# Editing a minibinder against a Paenibacillus GNAT acetyltransferase

An arginine on a surface loop was the landmark of this site on a GNAT family acetyltransferase from Paenibacillus. It offered a binder both a positive charge and a long stem to lie against. The starting design was a 93-residue minibinder. All structures were modelled, and every effect on binding was predicted from those models rather than measured.

Target sequence: MPLSITIRPVQAADHTDVYAFQQEYLDSEPYEAFIQRIEPPSALYFAAYQGHQLAGIIYGDPSRNNEHEYVLQGVAVNLDTTLGLARQGIGSQLMQTFEAAARQVGAHSIGVGSADDLKVELFYLRNGYEPIELVAKDANYRELERVSIHDDGYGAGKQLQEELRTKHAAHEVIFIFAKIL

Starting binder sequence: MEYFYKDEDGPYPYLVRRRGEDEDGPYEEFLVLLDGEEVARARMPLDPDYRDLSDDELLDRVAEFLFDEFGFDDVSEEFLRAAVRDIRELLEE

Modelled complex:
Amino acid sequence: MPLSITIRPVQAADHTDVYAFQQEYLDSEPYEAFIQRIEPPSALYFAAYQGHQLAGIIYGDPSRNNEHEYVLQGVAVNLDTTLGLARQGIGSQLMQTFEAAARQVGAHSIGVGSADDLKVELFYLRNGYEPIELVAKDANYRELERVSIHDDGYGAGKQLQEELRTKHAAHEVIFIFAKIL
Amino acid sequence: MEYFYKDEDGPYPYLVRRRGEDEDGPYEEFLVLLDGEEVARARMPLDPDYRDLSDDELLDRVAEFLFDEFGFDDVSEEFLRAAVRDIRELLEE
């Protein structure tokens, strides 16, 4: 029988393995910073398991600028093809878990900065997120320009993304996505 | 016939499969559409050794290809089996 996917809040016993996964796939940071990310009661951090195998993580916290918004800070699925995860929908299950938890604590929306990567952009679109801004950044990840696009749609946004990349010789140009809960 | 994992008319991207052939032989091609516009495309070259795979093995290869190209990890089994059928037919020609 295939192993089911279990998604649950990260606990202290999980920290070593979850930290290693985060360092490999997402934010590379000192262990102390990782602990500070998880410790606040308002922080959300979930892990997905296939049996005992860590299969993915998702985390985020309240927006500093909007008390009714949570920011999705990271989501990743284990890329080891020997685990057979390509058909399990783990990324979307992690998103649904995060969104439900954010809703339960009173969030009205979720915002997320996408990697400058078509696969990641498609993932947010598939999960009902809408593009609302583009942000061009230099090689030190400093903001060069930010443009509102929430009425323009993804297709027009992709064209503007390339225009901004050329205009600034930008290191990256990322979409900001949002979803109303 | 085109198949997708979500409502074709929604703001969601959906997946379409098509057949083709170029100077390197037959291929199965996948397009991602949003609001009727193509936003991504990938061509899956058809290895003759696929004839030796079971249908389930080939289905897993298609699922892995779509995951690697578009990040899709929830493509319906119905779509995947239709793609496998396409590949079998293309390899018989």

That arginine, target R87, met binder L59, D60 and A63, all on helix 2. The following binder loop placed D73 at the start of a target helix and D74 beside target R126. Binder F70, F72 and two strands covered a largely nonpolar patch formed by target L118, L122 and Y154. Each variant was made from the baseline, meaning the best design so far, and all edits were to the binder.

## The strands and the nonpolar patch

The variant combining A40Y on strand 3 with E64D on helix 2 ranked lower than the baseline. Binder A40 had rested against target L118, and E64 against target T81. The variant could not be placed reliably, so its new contacts were unknown. Tyrosine may have crowded a space suited to alanine, or the shorter aspartate may have fallen short of the target loop.

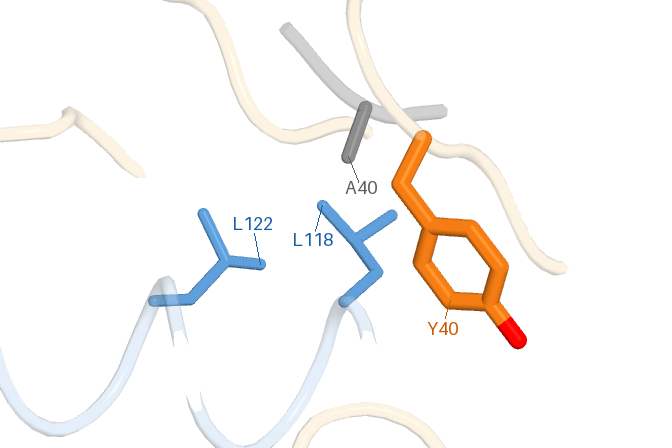
A40Y beside target L118 and L122, with the old side chain in gray, the new one in orange and target residues in blue. Each close-up shows one of several predicted models, with close polar atoms joined by dashes; the text counts only contacts that most of the models share.

V39I on strand 3, together with L90E on helix 3, left the ranking about level. Binder V39 had touched target Y154, and isoleucine reached target L122 as well, but binder P13 lost its contact with target R126. Binder position 90 had no lasting contact in either form. The gain and loss may have offset each other, and neither edit was kept.

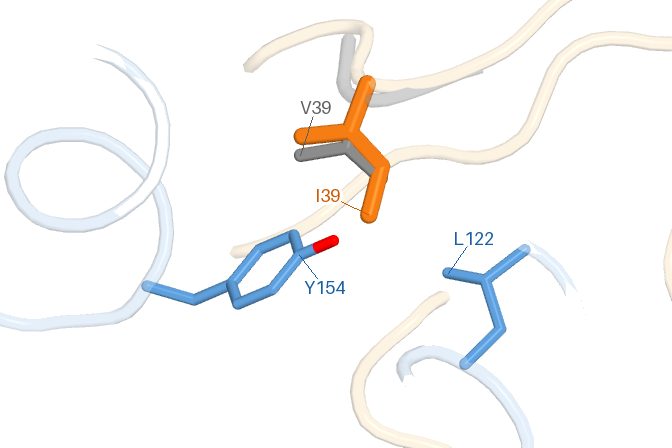
V39I with target L122 and Y154.

## Helix 2 and the adjoining loop

F67S with F70D was strongly disfavored by the calculation. On helix 2, binder F67 had covered target L79 and A86, while F70 lay against target L122. No dependable arrangement emerged for the variant. Both edits swapped a large nonpolar ring for a small polar group, which probably left these greasy surfaces without suitable partners.

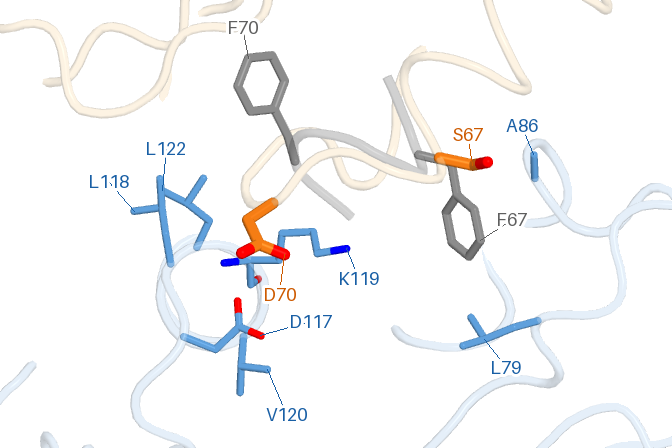
F67S and F70D laid onto the earlier design's pose, near target L79, A86, K119 and L122.

Pairing D73N in the loop with L80I on helix 3 gave a poorer predicted binder. Binder D73 had touched target A86 and G89, made backbone-to-backbone hydrogen bonds with target Q88 and G89, and bonded to the backbone of target I90 and G91. Binder L80 had only grazed target R87. The variant's placement was uncertain. Aspartate suits the exposed amide groups at the start of a helix, so losing its charge was a plausible cost.

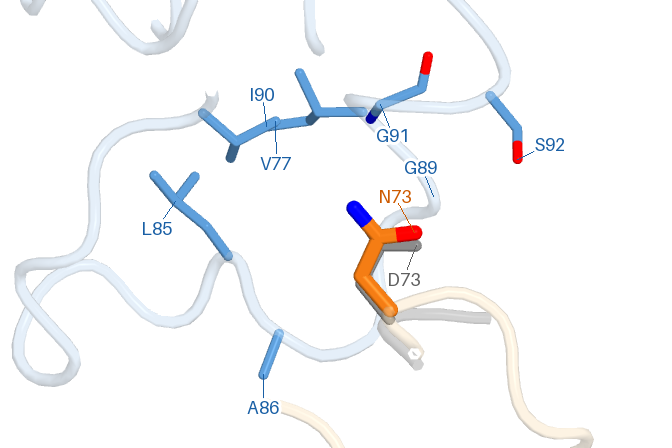
D73N near target A86, G89, I90, G91 and S92.

When D73N came with D74S, the design ranked far lower. Binder D74 had formed a salt bridge with target R126, next to the hydrogen bonds made by D73. The new contacts could not be trusted, but neutralizing both acids may have weakened two neighboring attachment points at once.

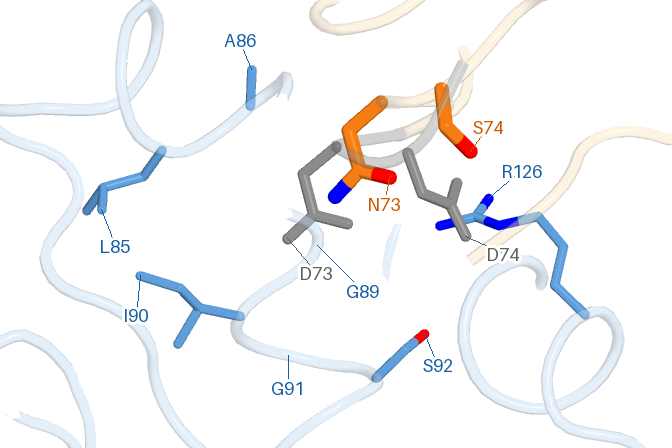
D73N and D74S with target G89, I90, G91, S92 and R126.

A63M and F70Q, both on helix 2, produced a much poorer predicted binder. Binder A63 had sat against target R87, and F70 against target L122. The model found no convincing fit afterward. Methionine may have needed too much room, while glutamine would have offered the leucine less nonpolar surface than the ring did.

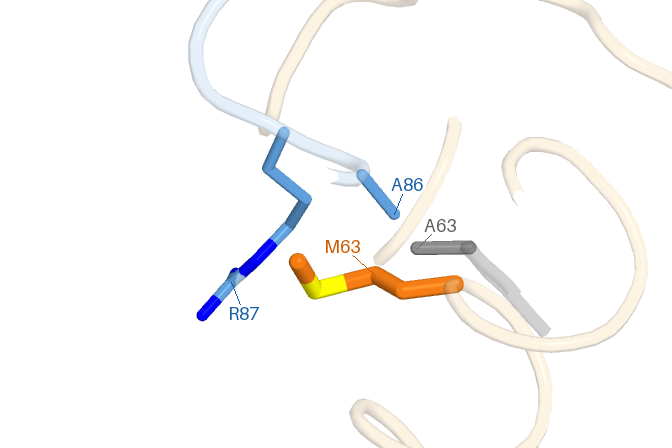
A63M laid onto the earlier design's pose, beside target A86 and R87.

The calculation disfavored E37D on strand 3 combined with F72D in the loop. Binder E37 had made no consistent contact, whereas F72 had lain against target L122 and R126. The variant's position was unresolved. Aspartate could in principle attract the arginine, but it could not cover the leucine as a ring does, making F72D the likelier cause.

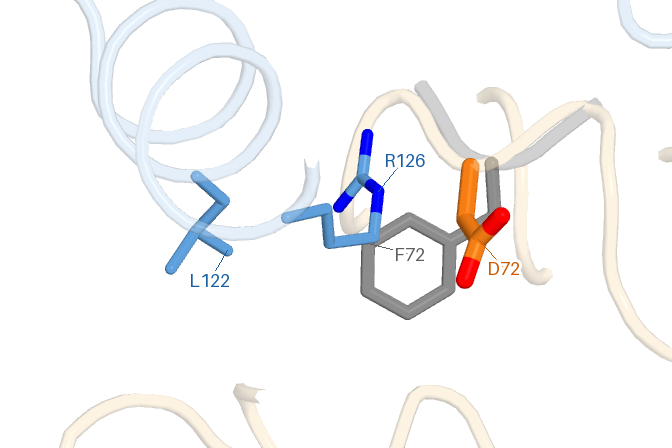
F72D with target L122 and R126.

A40K with A63L ranked below the baseline. These binder alanines had touched target L118 and R87, respectively, and their replacements could not be located with confidence. Every variant that enlarged either alanine had lost ground. This suggested tight spaces, although a second edit was always present.

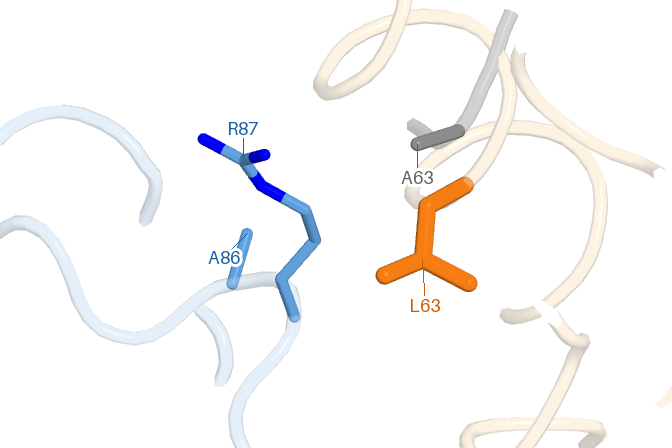
A63L beside target A86 and R87.

The loop edits F72Y and D74W made a poorer predicted binder. Its binding geometry was unclear, leaving only the old contacts to reason from. Tryptophan could not reproduce the salt bridge from binder D74 to target R126, and tyrosine added a polar hydroxyl to a ring that had adjoined target L122. Either could have contributed.

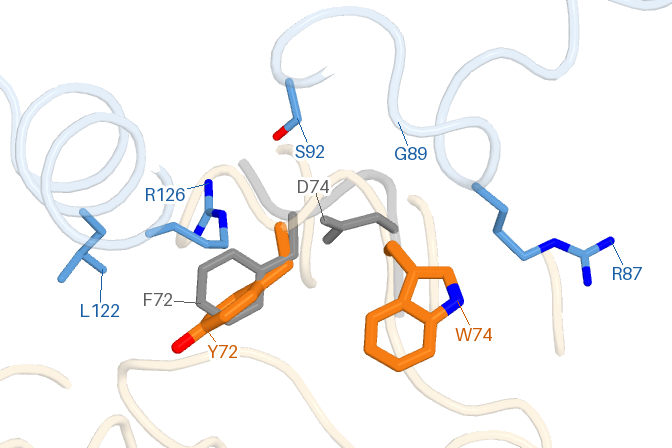
D74W and F72Y near target R87, S92, L122 and R126.

G71E with D74Y, in the same loop, ranked far lower. Binder G71 had only brushed target K119 and R126, and the acid that paired with target R126 was again removed. No reliable complex was obtained. Glycine permits backbone turns that other residues resist, so replacing it may also have distorted the loop. The starting design remained the baseline.

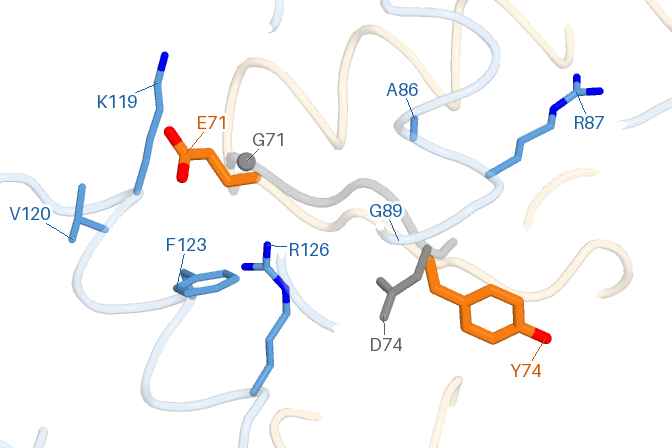
G71E and D74Y near target R87, K119, F123 and R126.

## Helix 2 along the target's arginine loop

D56E with E64R was strongly favored by the calculation. Binder D56 had lacked a stable partner, but the longer glutamate formed a salt bridge with target R87. Binder E64 had touched target T81, whereas arginine lay along target L79 and formed a salt bridge with target D80. Both replacements thus reached an opposite charge, a likely source of the gain, though their shares could not be separated.

Nearby contacts also rearranged. Target A86 gained a contact with binder A63 and lost one with binder F67. Binder D73 exchanged its hydrogen bonds to target Q88 and I90 for bonds to the backbone and side chain of target S92. Both edits were carried forward as the new baseline.

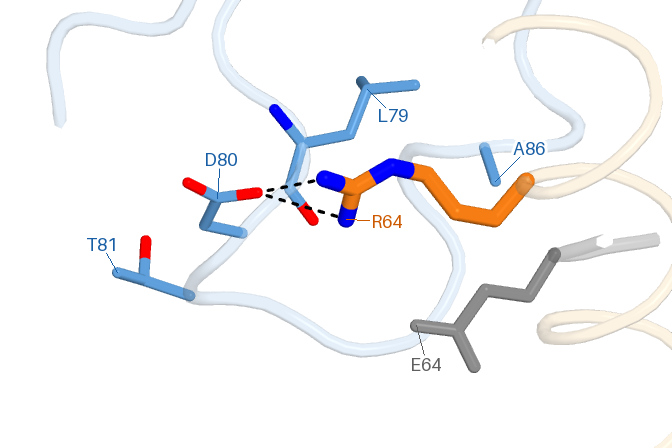
E64R with target L79, D80, T81 and A86.

## The binder's early loop and contacts across the site

F4L with P13R ranked lower than this baseline. Binder position 4 made no persistent contact either way. Binder P13 had touched target L125 and made a backbone hydrogen bond to target R126. Arginine instead bonded to the backbones of both and lay against target R126, while binder D73 regained its bond to target I90. The contacts did not explain the decline. Losing proline's rigidity, or bringing two arginines together, may have cost more than the added bonds returned.

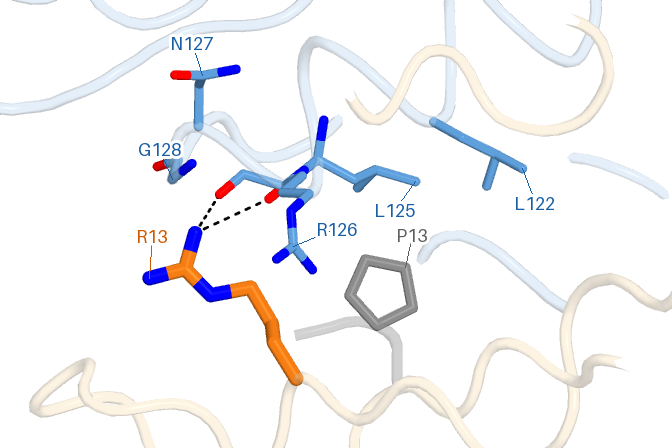
P13R near target L122, L125, R126 and G128.

P11Q with D73N was a much poorer predicted binder. Binder position 11 had no regular target partner before or after. N73 retained the hydrogen bonds to target G91 and S92 and bonded to the backbone of target G89 and I90 as well. However, the binder shifted, its R64 left target L79, and its R81 moved away from target R87. Plentiful hydrogen bonds apparently did not substitute for a negative charge at the start of the target helix. That reading fitted all three D73N variants, although none tested the edit alone.

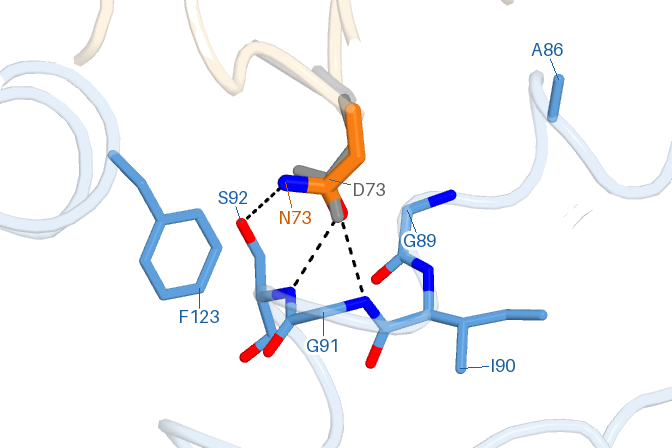
D73N among target G89, I90, G91 and S92.

Combining P11S with R64Q put the design far below the baseline. Binder S11 found no lasting contact. Q64 touched target T81 and A86 but lacked arginine's contact with target L79 and its salt bridge to target D80. Target A86 also passed from binder A63 back to F67, binder D73 traded a backbone bond from target S92 to I90, and binder R81 drew away from target R87. Losing the arginine's combined reach and charge seemed the likeliest cost.

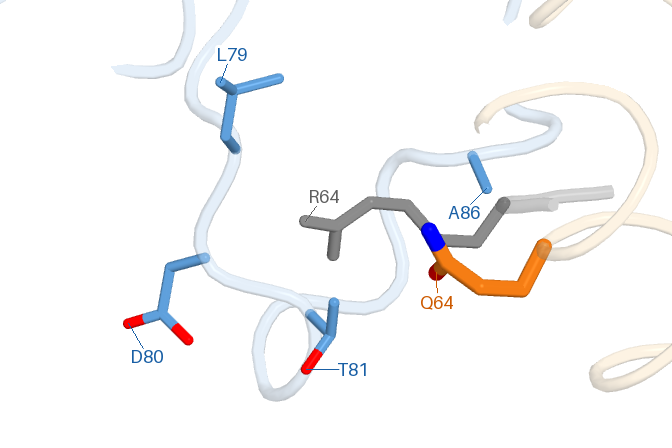
R64Q with target L79, D80, T81 and A86.

## Around target L122 and R126

P11K in the early loop, with V32A on strand 2, ranked higher. Binder K11, like the proline before it, made no sustained target contact. Binder V32 had rested on target L122, which alanine only skimmed. The contacts therefore offered no clear explanation. A smaller side chain may have eased crowding, or lysine may have changed the loop's flexibility or charge balance. Both edits entered the baseline.

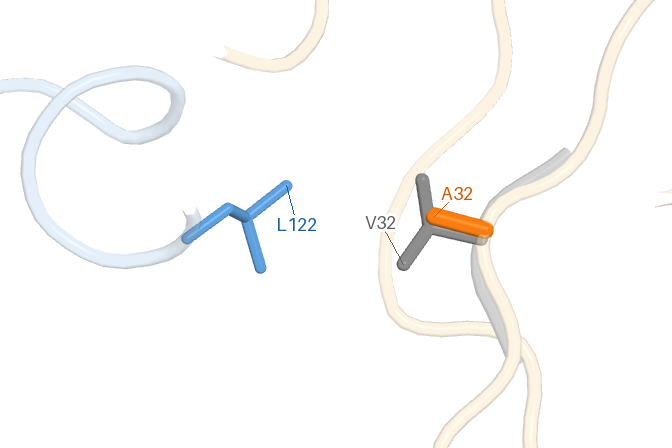
V32A beside target L122.

The calculation strongly disfavored P13F with F72Y. Binder F13 touched target L125 and R126 but lacked proline's backbone hydrogen bond to the latter. Binder Y72 stayed against target R126 and lost target L122. Binder Y12 also lost contact with target G128, and binder D74 no longer nestled against target R126. The larger side chains may have disturbed how the two binder loops fitted around this arginine.

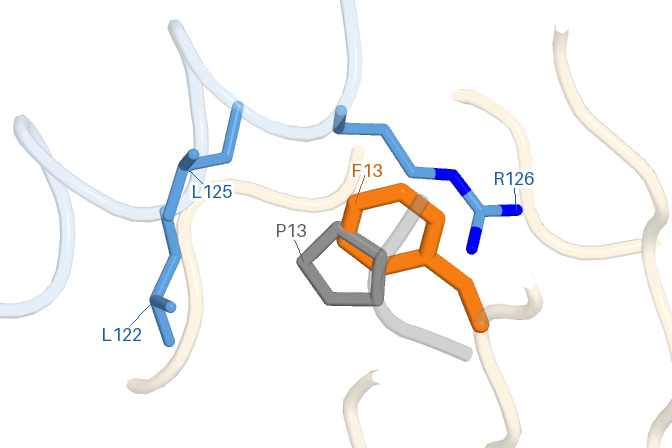
P13F with target L122, L125 and R126.

A32T with F72K ranked far lower. Binder T32 restored a fuller contact with target L122, but K72 gave up the ring's contacts with target L122 and R126 and put a positive charge near that arginine. Binder P13 lost its hydrogen bond to target R126, while binder R64 gained one to the backbone of target L79 and left target A86. Charge repulsion and lost nonpolar cover probably outweighed the gains, and the baseline stood.

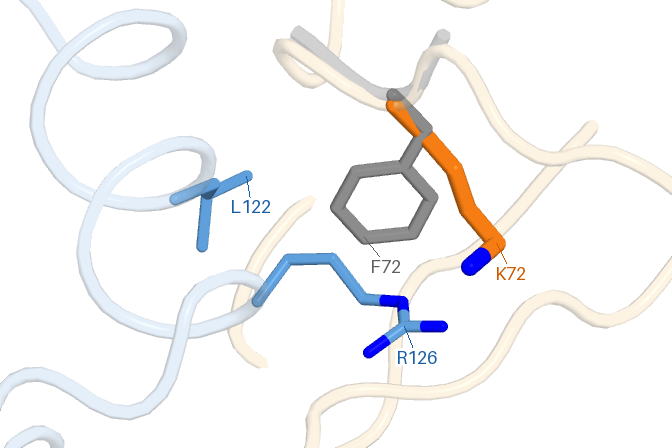
F72K beside target L122 and R126.

## The whole interface

The best design carried P11K, V32A, D56E and E64R. It ranked far higher than the starting design, and its interface was modelled with confidence.

Final binder sequence: MEYFYKDEDGKYPYLVRRRGEDEDGPYEEFLALLDGEEVARARMPLDPDYRDLSDEELLDRVARFLFDEFGFDDVSEEFLRAAVRDIRELLEE

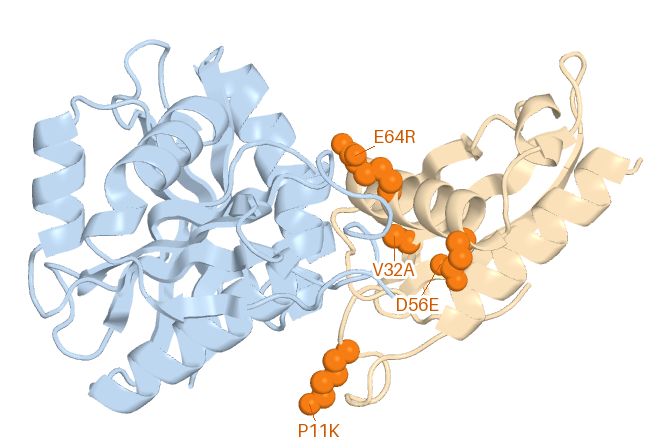
The whole final complex, with the target in pale blue, the binder in pale orange and side chains that differ from the start as orange spheres.

The predictions favored a binder with well-placed charges around a nonpolar center. On helix 2, that meant glutamate at position 56 to reach target R87, together with arginine at 64 to span target L79 and D80. In the adjoining loop, they favored keeping aspartate at 73 for the start of the target helix and at 74 for target R126.

The preferred center had phenylalanine at binder position 67 against target V77 and L79, and at 70 and 72 against target L122. Alanine at binder positions 32, 40 and 63, glycine at 71 and proline at 13 accompanied the best predicted fit. Since edits came in pairs, these individual preferences remained inferences. The calculation disfavored variants that made the rings polar, neutralized the loop acids, enlarged the small residues or put positive charge beside target R126, even when new contacts appeared.